Interviewer: The target is the phage tail assembly chaperone protein, TAC, from Peptococcus, possibly one domain of it: MKTIELKKSTLEFDIAGTTYTIDLADEQIKKYLTFLENLTADGQLLAERQDAAVVEDSRDMIIQAFDVFFGEGSGKNLYDTCGRSAYVALDVLAQVVDELTAHIGDTASARFNKYLGK

The starting nanobody, numbered sequentially along its chain, is: QVQLQESGGGLVQAGDSLRLSCTTSGSIFSIFATGWFRQAPGEEREFGASISLLGRTNYADSVKGRFTISRDNAKNTVYLQMNSLKAEDTAVYYCAAIKYLRGLFGPEYDYWGQGTQVTVSS

This is the structural model for those sequences.
């Protein structure tokens, strides 16, 4: 009898003592890549604004991103853990995204290239 | 680690077309956008065009309508089709790439190629 060890289909983070998990099922990866592109494009537009709503919109975008990756409720919890500072929360989000995209790249197959467009 | 390699530069006549290629080694999943910059002697590096991993494009006004950026993800390659070339398009053309979320830190490109010379004679 041969044993086949299953690799994890999740990516786990320890953030300030709490474990957060990203589901890496194939359909979720496509969703994350699409979301990340929109998030980055929207963030670039937001960075050019200088009105008072910029801070609040940046916070809401960061919270939404955590909810997308870690599940509903996670973003508010992480924002609170980050001292309710959008700057600190953004730093955490950037690290999560760097690790997520690196992991997707390391585990990508020829099929995932078809999801990236034309 | 991501590396960019440009190709397709050369000497052409005004009115000609030229296509530049930028091939990425390493994982493209960490790259939000790949773009082309150019630098004429004694001038600052100037943005030309960019394309995101999923196909979103942006063009500088100086090249809009004459240059077309495109990508082939199966080959990890981004193309710049330059039509109706003018003497003022003479420059070293650099491929550059930017990671996700860098827009919230400012539009700093993380990776740069070595450049390819484009010379347009009258």
């Amino acid at each position: 009898m041969k044993t086949i060890e299953l690799k994890k289909s999740t990516l786990e983070f320890d953030i300030a003592g709490t474990t957060y998990t990203i589901d890496l099922a194939d359909e979720q990866i496509k969703k994350y890549l699409t979301f990340l592109e929109n998030l980055t494009a929207d963030g670039q537009l937001l960075a050019e604004r200088q009105d008072a709503a910029v801070v609040e919109d940046s916070r809401d975008m960061i919270i939404q991103a955590f909810d997308v990756f870690f599940g509903e409720g996670s973003g508010k919890n992480l924002y609170d853990t980050c001292g309710r500072s959008a700057y600190v929360a953004l730093d955490v989000l950037a690290q999560v995204v760097d690790e997520l995209t690196a992991h997707i790249g390391d585990t990508a197959s020829a099929r995932f290239n078809k999801y990236l467009g034309k | 680690q991501v590396q960019l390699q440009e190709s397709g530069g050369g000497l052409v006549q005004a009115g000609d077309s030229l296509r530049l290629s930028c091939t990425t080694s390493g994982s493209i999943f960490s790259i939000f956008a790949t773009g082309w910059f150019r630098q004429a002697p004694g001038e600052e590096r100037e943005f030309g065009a960019s394309i995101s991993l999923l196909g979103r494009t942006n063009y500088a006004d100086s090249v809009k309508g004459r240059f077309t950026i495109s990508r082939d993800n199966a080959k990890n390659t981004v193309y710049l089709q330059m039509n109706s070339l003018k003497a003022e398009d003479t420059a070293v053309y650099y491929c550059a790439a930017i990671k996700y979320l860098r827009g919230l830190f400012g539009p700093e490109y993380d990776y740069w190629g070595q450049g390819t010379q484009v010379t347009v004679s009258s």

Designer: Every structure here is computed, and every effect on binding comes from a calculated interface score rather than an experiment.

Interviewer: The first round mutates the binder's Phe32 to Trp and Arg56 to Tyr. In CDR1, Phe32 rests on the target's Glu37, Thr40 and Ala41. In CDR2, Arg56 salt-bridges Glu37, hydrogen-bonds to Asn38 and touches Ala41.

Designer: The pair is inferior by the score, with no reliable pose. The larger ring or the lost charge could be responsible.

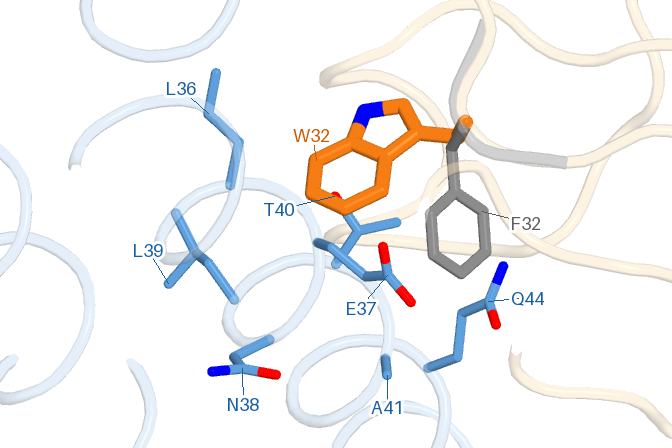
Phe32 to Trp overlaid on the starting pose near Glu37, Thr40 and Ala41, with the old side chain gray, the new one orange and target residues blue. These views use one predicted model apiece and draw its polar contacts as dashes; the text counts only contacts that most of the models share.

Interviewer: What about Phe32 to Lys with Leu53 to Phe? Leu53, in CDR2, grazes the target's Glu37 and Leu116.

Designer: A predicted loss, and the placement is uncertain. Lysine could pair with Glu37, but may be a poor substitute for a flat packing surface.

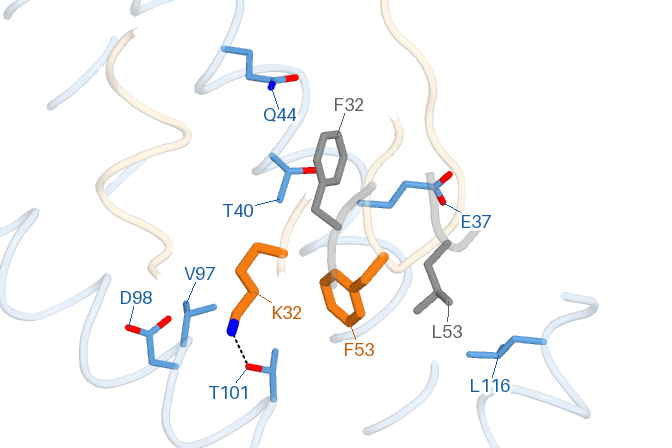
Phe32 to Lys and Leu53 to Phe, with the target's Glu37, Thr40 and Leu116.

Interviewer: Next come Phe29 to Leu and Ser30 to Leu, in CDR1. Phe29 lies against the target's Leu33, Ile104, Gly105 and Ala108, while Ser30 brushes Thr101.

Designer: The modelled interaction gets weaker, without a dependable pose. Leucine may fit that hydrophobic patch less well than phenylalanine.

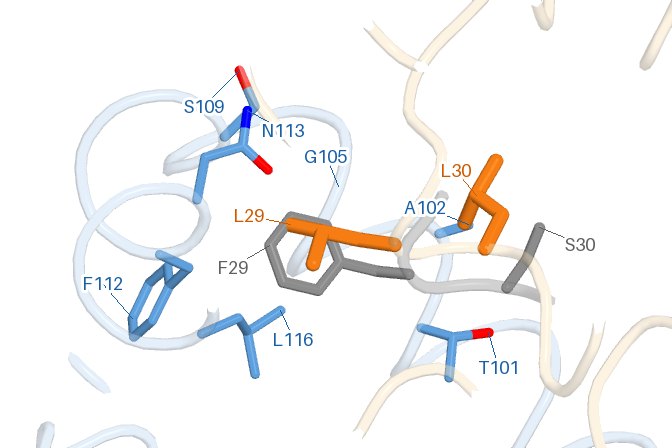
Phe29 to Leu and Ser30 to Leu, near the target's Thr101 and Gly105.

Interviewer: And Phe32 to Tyr with Leu104 to Phe? The binder's Leu104, in CDR3, contacts the target's Gly43, Met61 and Leu90.

Designer: Predicted affinity rises, and this becomes the baseline. Tyr32 keeps Glu37 and Thr40 but loses Ala41. Phe104 retains leucine's partners and adds Leu39 and Leu46. Its ring plausibly fills the hydrophobic hollow better, though the mutations share the credit.

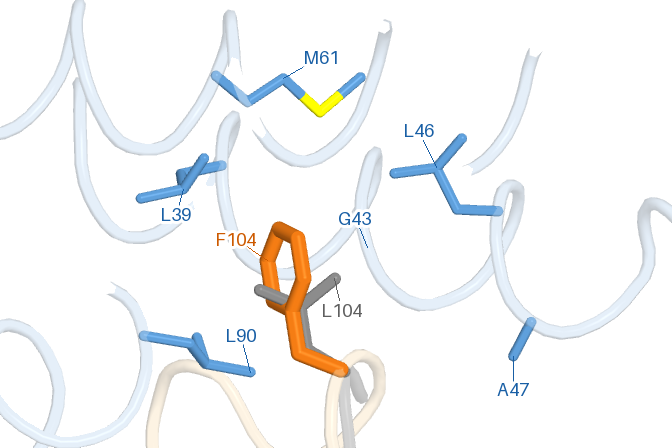
Leu104 to Phe, among the target's Leu39, Gly43, Leu46, Met61 and Leu90.

Interviewer: On that baseline, what about Phe29 to Gln and Leu54 to His? Phe29 covers the target's Ile104, Gly105 and Ala108. Leu54, in CDR2, touches Leu33 and Glu37, and its backbone hydrogen-bonds to Glu37.

Designer: A large predicted loss, with no settled pose. Both mutations put polar groups where hydrophobic side chains pack, probably making burial costlier.

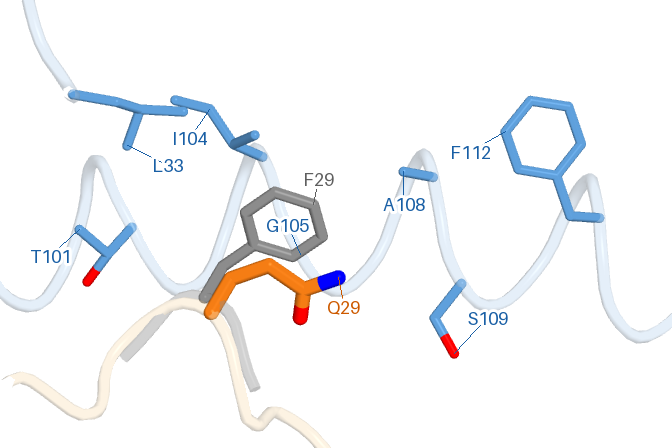
Phe29 to Gln, beside the target's Leu33, Ile104, Gly105 and Ala108.

Interviewer: Then Ser30 to Arg and Lys99 to Leu. Ser30 skims the target's Thr101, and Lys99, in CDR3, forms a salt bridge with Asp98.

Designer: This underperforms in silico. Arg30 settles against Thr101 and Ala102, and Arg56 regains its bridge to Glu37, but Leu99 only grazes Thr40 and Phe29 leaves Ala108. Losing the Asp98 charge pair may outweigh the additions.

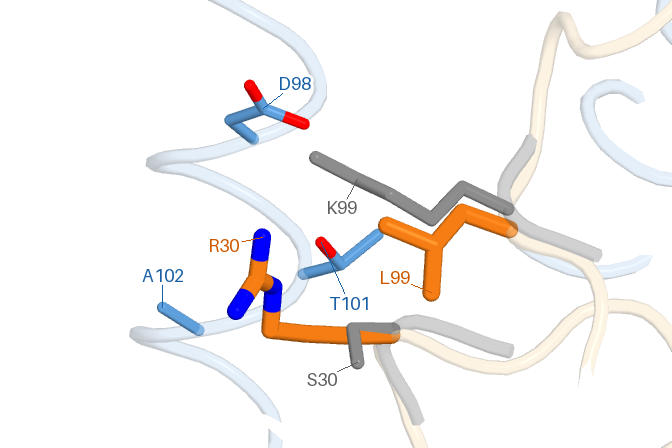
Ser30 to Arg and Lys99 to Leu, with the target's Asp98, Thr101 and Ala102.

Interviewer: How about Tyr32 to Asn and Ile98 to Glu? Tyr32 leans on the target's Glu37 and Thr40, while Ile98, in CDR3, just reaches Gln44.

Designer: Predicted affinity falls sharply, and the binder has no trustworthy placement. Asparagine gives up the ring, and glutamate adds negative charge facing an already acidic surface. Either could hurt.

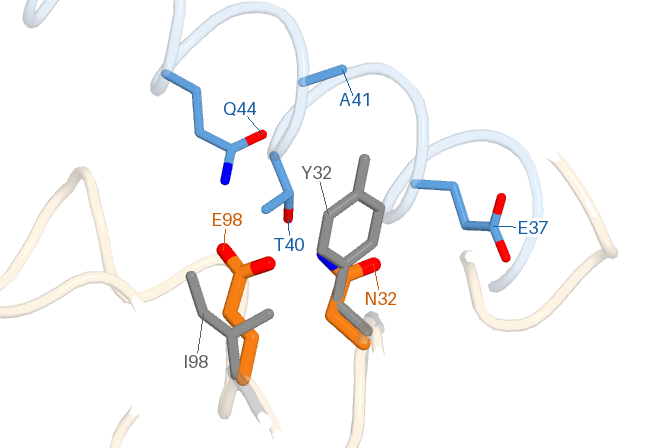
Tyr32 to Asn and Ile98 to Glu, overlaid on the baseline pose near Glu37, Thr40 and Gln44.

Interviewer: What about Ile98 to Phe with Gly103 to Ala? Both lightly touch the target's Gln44, and Gly103, in CDR3, also skims Gly43 and Ala47.

Designer: Far inferior by the score, with the pose unresolved. Such faint contacts don't explain it, though added bulk might disturb the loop's shape.

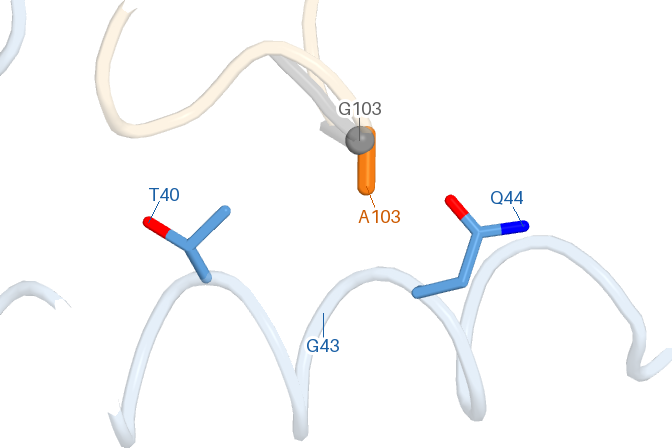
Gly103 to Ala, beside the target's Thr40, Gly43 and Gln44.

Interviewer: Now Phe29 to Trp, on the target's Ile104 patch, and Gly103 to Ile, beside Gln44.

Designer: The modelled interaction weakens. Trp29 keeps Ile104 and Gly105, trading Ala108 for Leu33 and Phe112, while Ile103 only brushes Thr40 and Gln44. The binder's Leu101 loses Ala94 and its Phe104 loses Leu39, suggesting that CDR3 is nudged out of place.

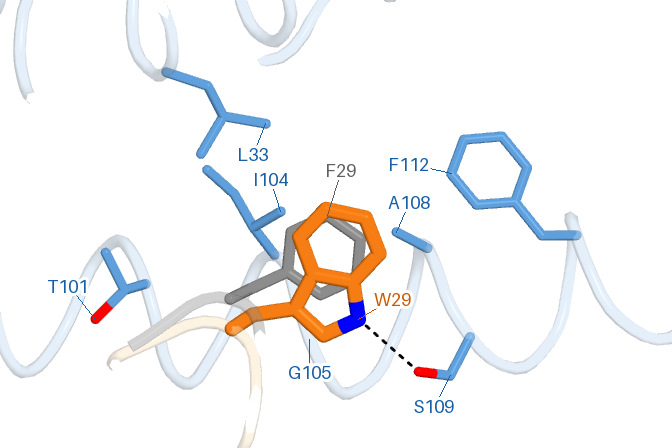
Phe29 to Trp, among the target's Leu33, Ile104, Gly105 and Phe112.

Interviewer: Next are Leu54 to Asn and Phe105 to Met. Leu54 meets the target's Leu33 and Glu37, and Phe105, in CDR3, rests on Leu90 and Ala94.

Designer: The pair underperforms heavily in silico, yielding no credible pose. Both side chains shrink, which may strip away hydrophobic packing at separate sites.

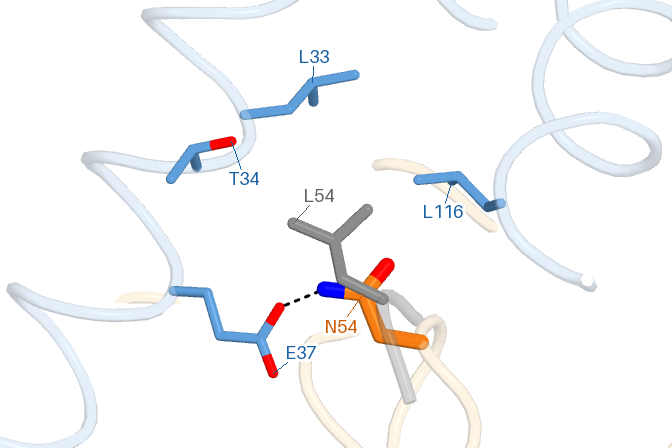
Leu54 to Asn, near the target's Leu33, Thr34 and Glu37.

Interviewer: And Ser52 to Ile with Leu54 to Trp? These CDR2 residues both hydrogen-bond to the target's Glu37, Leu54 through its backbone.

Designer: Predicted affinity drops steeply, and the docking is doubtful. Histidine, asparagine and tryptophan at 54 all accompany large losses, so leucine's shape may matter as well as its hydrophobicity.

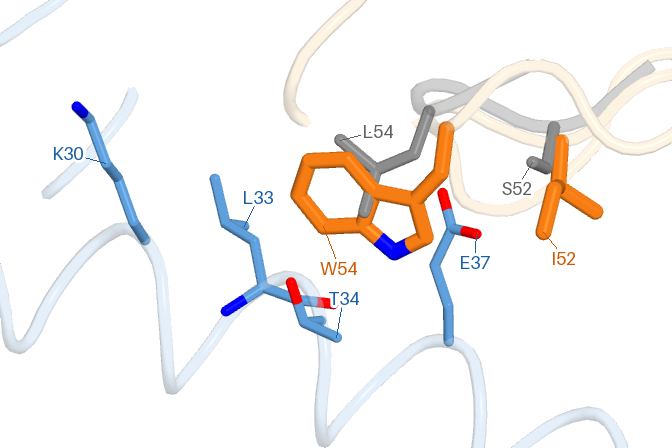
Ser52 to Ile and Leu54 to Trp, overlaid on the baseline pose near Leu33, Thr34 and Glu37.

Interviewer: What about Tyr32 to Leu, against the target's Glu37 and Thr40, with Gly55 to Asp? Gly55, in CDR2, has no consistent target contact.

Designer: A large predicted loss, without a clear pose. Leucine lacks the ring's flat face, and replacing glycine may strain the CDR2 turn.

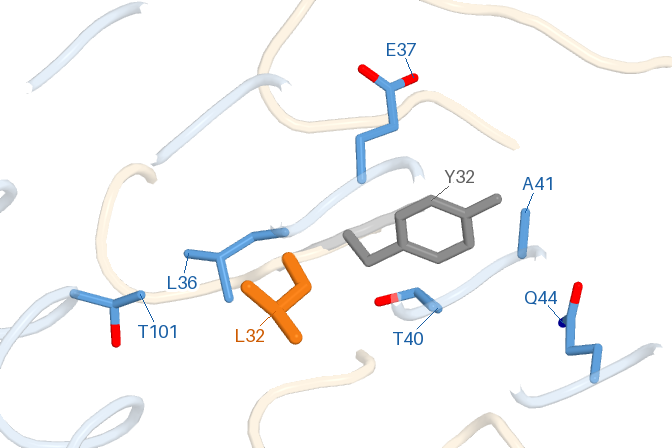
Tyr32 to Leu, near the target's Glu37, Thr40 and Ala41.

Interviewer: Then Tyr32 to Trp, at that same site, and Leu53 to Asn. Leu53 only skirts the target's Glu37.

Designer: The modelled interaction gets much weaker, and the arrangement is unreliable. Tryptophan at 32 again accompanies a loss, so aromatic character alone may not suffice, though Asn53 could contribute.

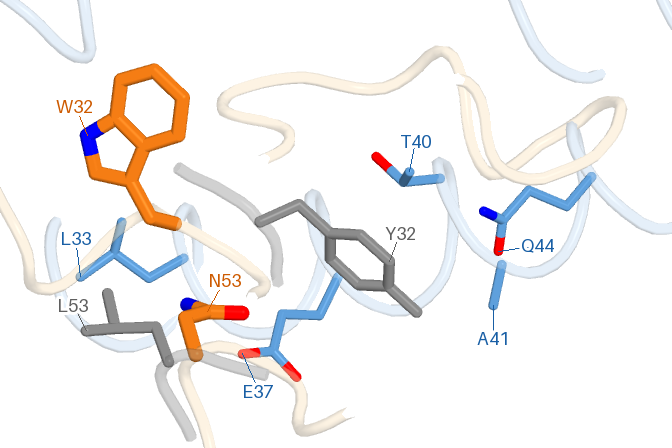
Tyr32 to Trp and Leu53 to Asn, overlaid on the baseline pose near Leu33, Glu37 and Thr40.

Interviewer: How about Ser52 to Val and Tyr100 to Leu? Ser52 hydrogen-bonds to the target's Glu37, and Tyr100, in CDR3, lies against Leu36, Glu37 and Thr101.

Designer: This is superior by the score and becomes the baseline. Val52 trades the hydrogen bond for packing against Glu37, and Leu100 contacts Leu36 and Val97. In CDR1, Ser27 gains a hydrogen bond to the backbone of the target's Thr101, Phe29 swaps Ala108 for Thr101, and Tyr32 regains Ala41. However, Arg56 loses its bond to Asn38, and Phe105 leaves Ala94. The smaller leucine may suit its hydrophobic neighbours and let CDR1 approach, but neither mutation is isolated.

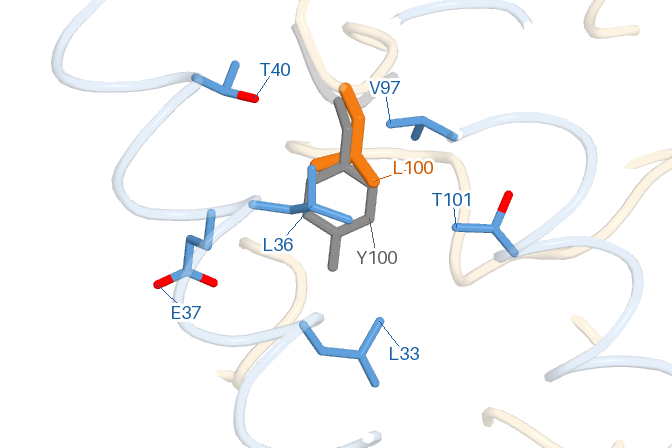
Tyr100 to Leu, among the target's Leu36, Glu37, Val97 and Thr101.

Interviewer: From there, what about Leu100 to Tyr and Phe104 to Gly? Leu100 touches the target's Leu36 and Val97, while Phe104 nestles among Leu39, Gly43, Ser58, Met61 and Leu90.

Designer: Predicted affinity falls a long way, with no convincing pose. Earlier baselines accommodate Tyr100, so emptying the hollow around Phe104 seems the likelier cause.

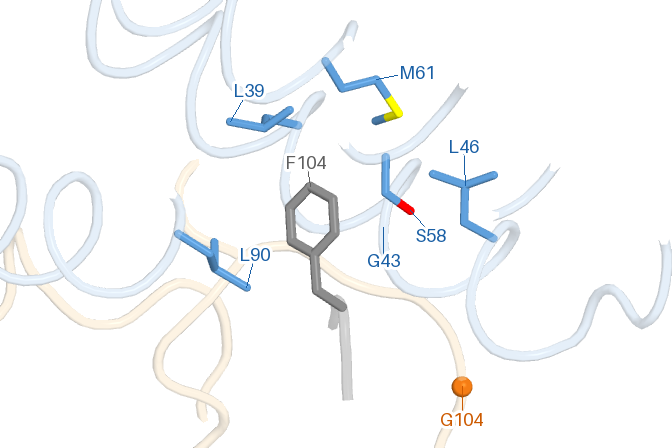
Phe104 to Gly, overlaid on the baseline pose near Leu39, Met61 and Leu90.

Interviewer: And Tyr32 to Leu with Phe104 to Met? Tyr32 covers the target's Glu37, Thr40 and Ala41, and Phe104 occupies that hollow.

Designer: The pair is far inferior by the score, and its placement is unclear. Both replacements are hydrophobic, so the missing rings may matter, though their effects can't be separated.

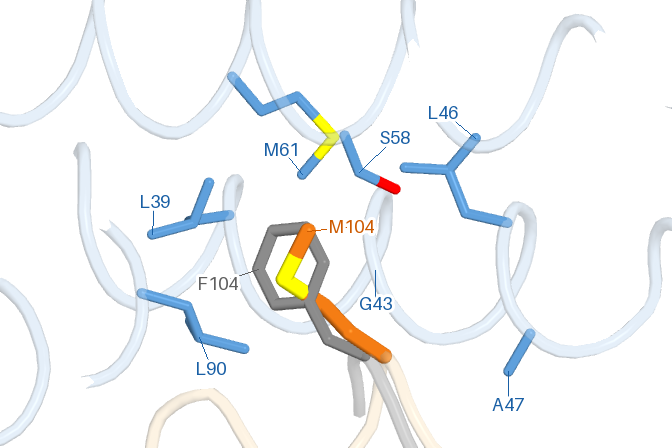
Phe104 to Met, among the target's Leu39, Gly43, Met61 and Leu90.

Interviewer: Which design comes out best overall?

Designer: The one carrying Phe32 to Tyr, Ser52 to Val, Tyr100 to Leu and Leu104 to Phe. It far outperforms the start in silico, with a moderately confident interface: QVQLQESGGGLVQAGDSLRLSCTTSGSIFSIYATGWFRQAPGEEREFGASIVLLGRTNYADSVKGRFTISRDNAKNTVYLQMNSLKAEDTAVYYCAAIKLLRGFFGPEYDYWGQGTQVTVSS

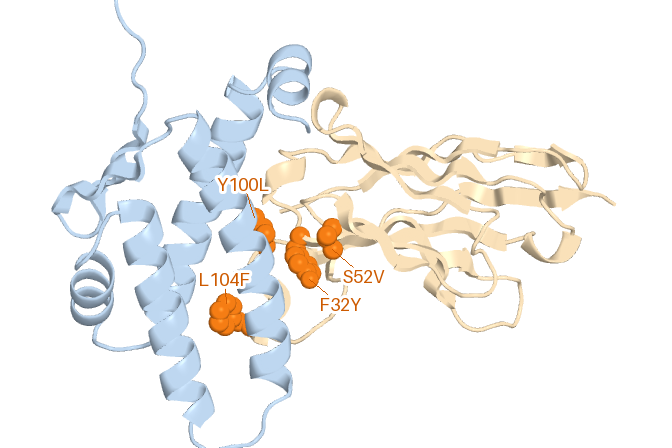
The final complex, with the target pale blue, the binder pale orange and side chains that differ from the start as orange spheres.

Interviewer: What does this target want from a binder?

Designer: The predictions favor hydrophobic side chains fitted to its helices. In CDR3, that means Phe104 among the target's Leu39, Met61 and Leu90, with Phe105 alongside, and Leu100 on Leu36 and Val97. Leu101, never mutated, covers Leu39, Leu93, Ala94 and Val97, and its backbone hydrogen-bonds to Thr40. Lys99 supplies a positive charge for Asp98.

In CDR1, they favor phenylalanine at 29, against the target's Leu33 and Ile104, and a tyrosine-sized ring at 32, over Glu37, Thr40 and Ala41. In CDR2, Val52 packs against Glu37, while the backbones of Leu53 and Leu54 hydrogen-bond to it.

Since the mutations come in pairs, individual preferences are tentative. Still, the predictions argue against tryptophan or polar replacements at 29 and 54, tryptophan or non-aromatic residues at 32, replacing Gly103, and giving up Lys99's charge or Phe104's ring.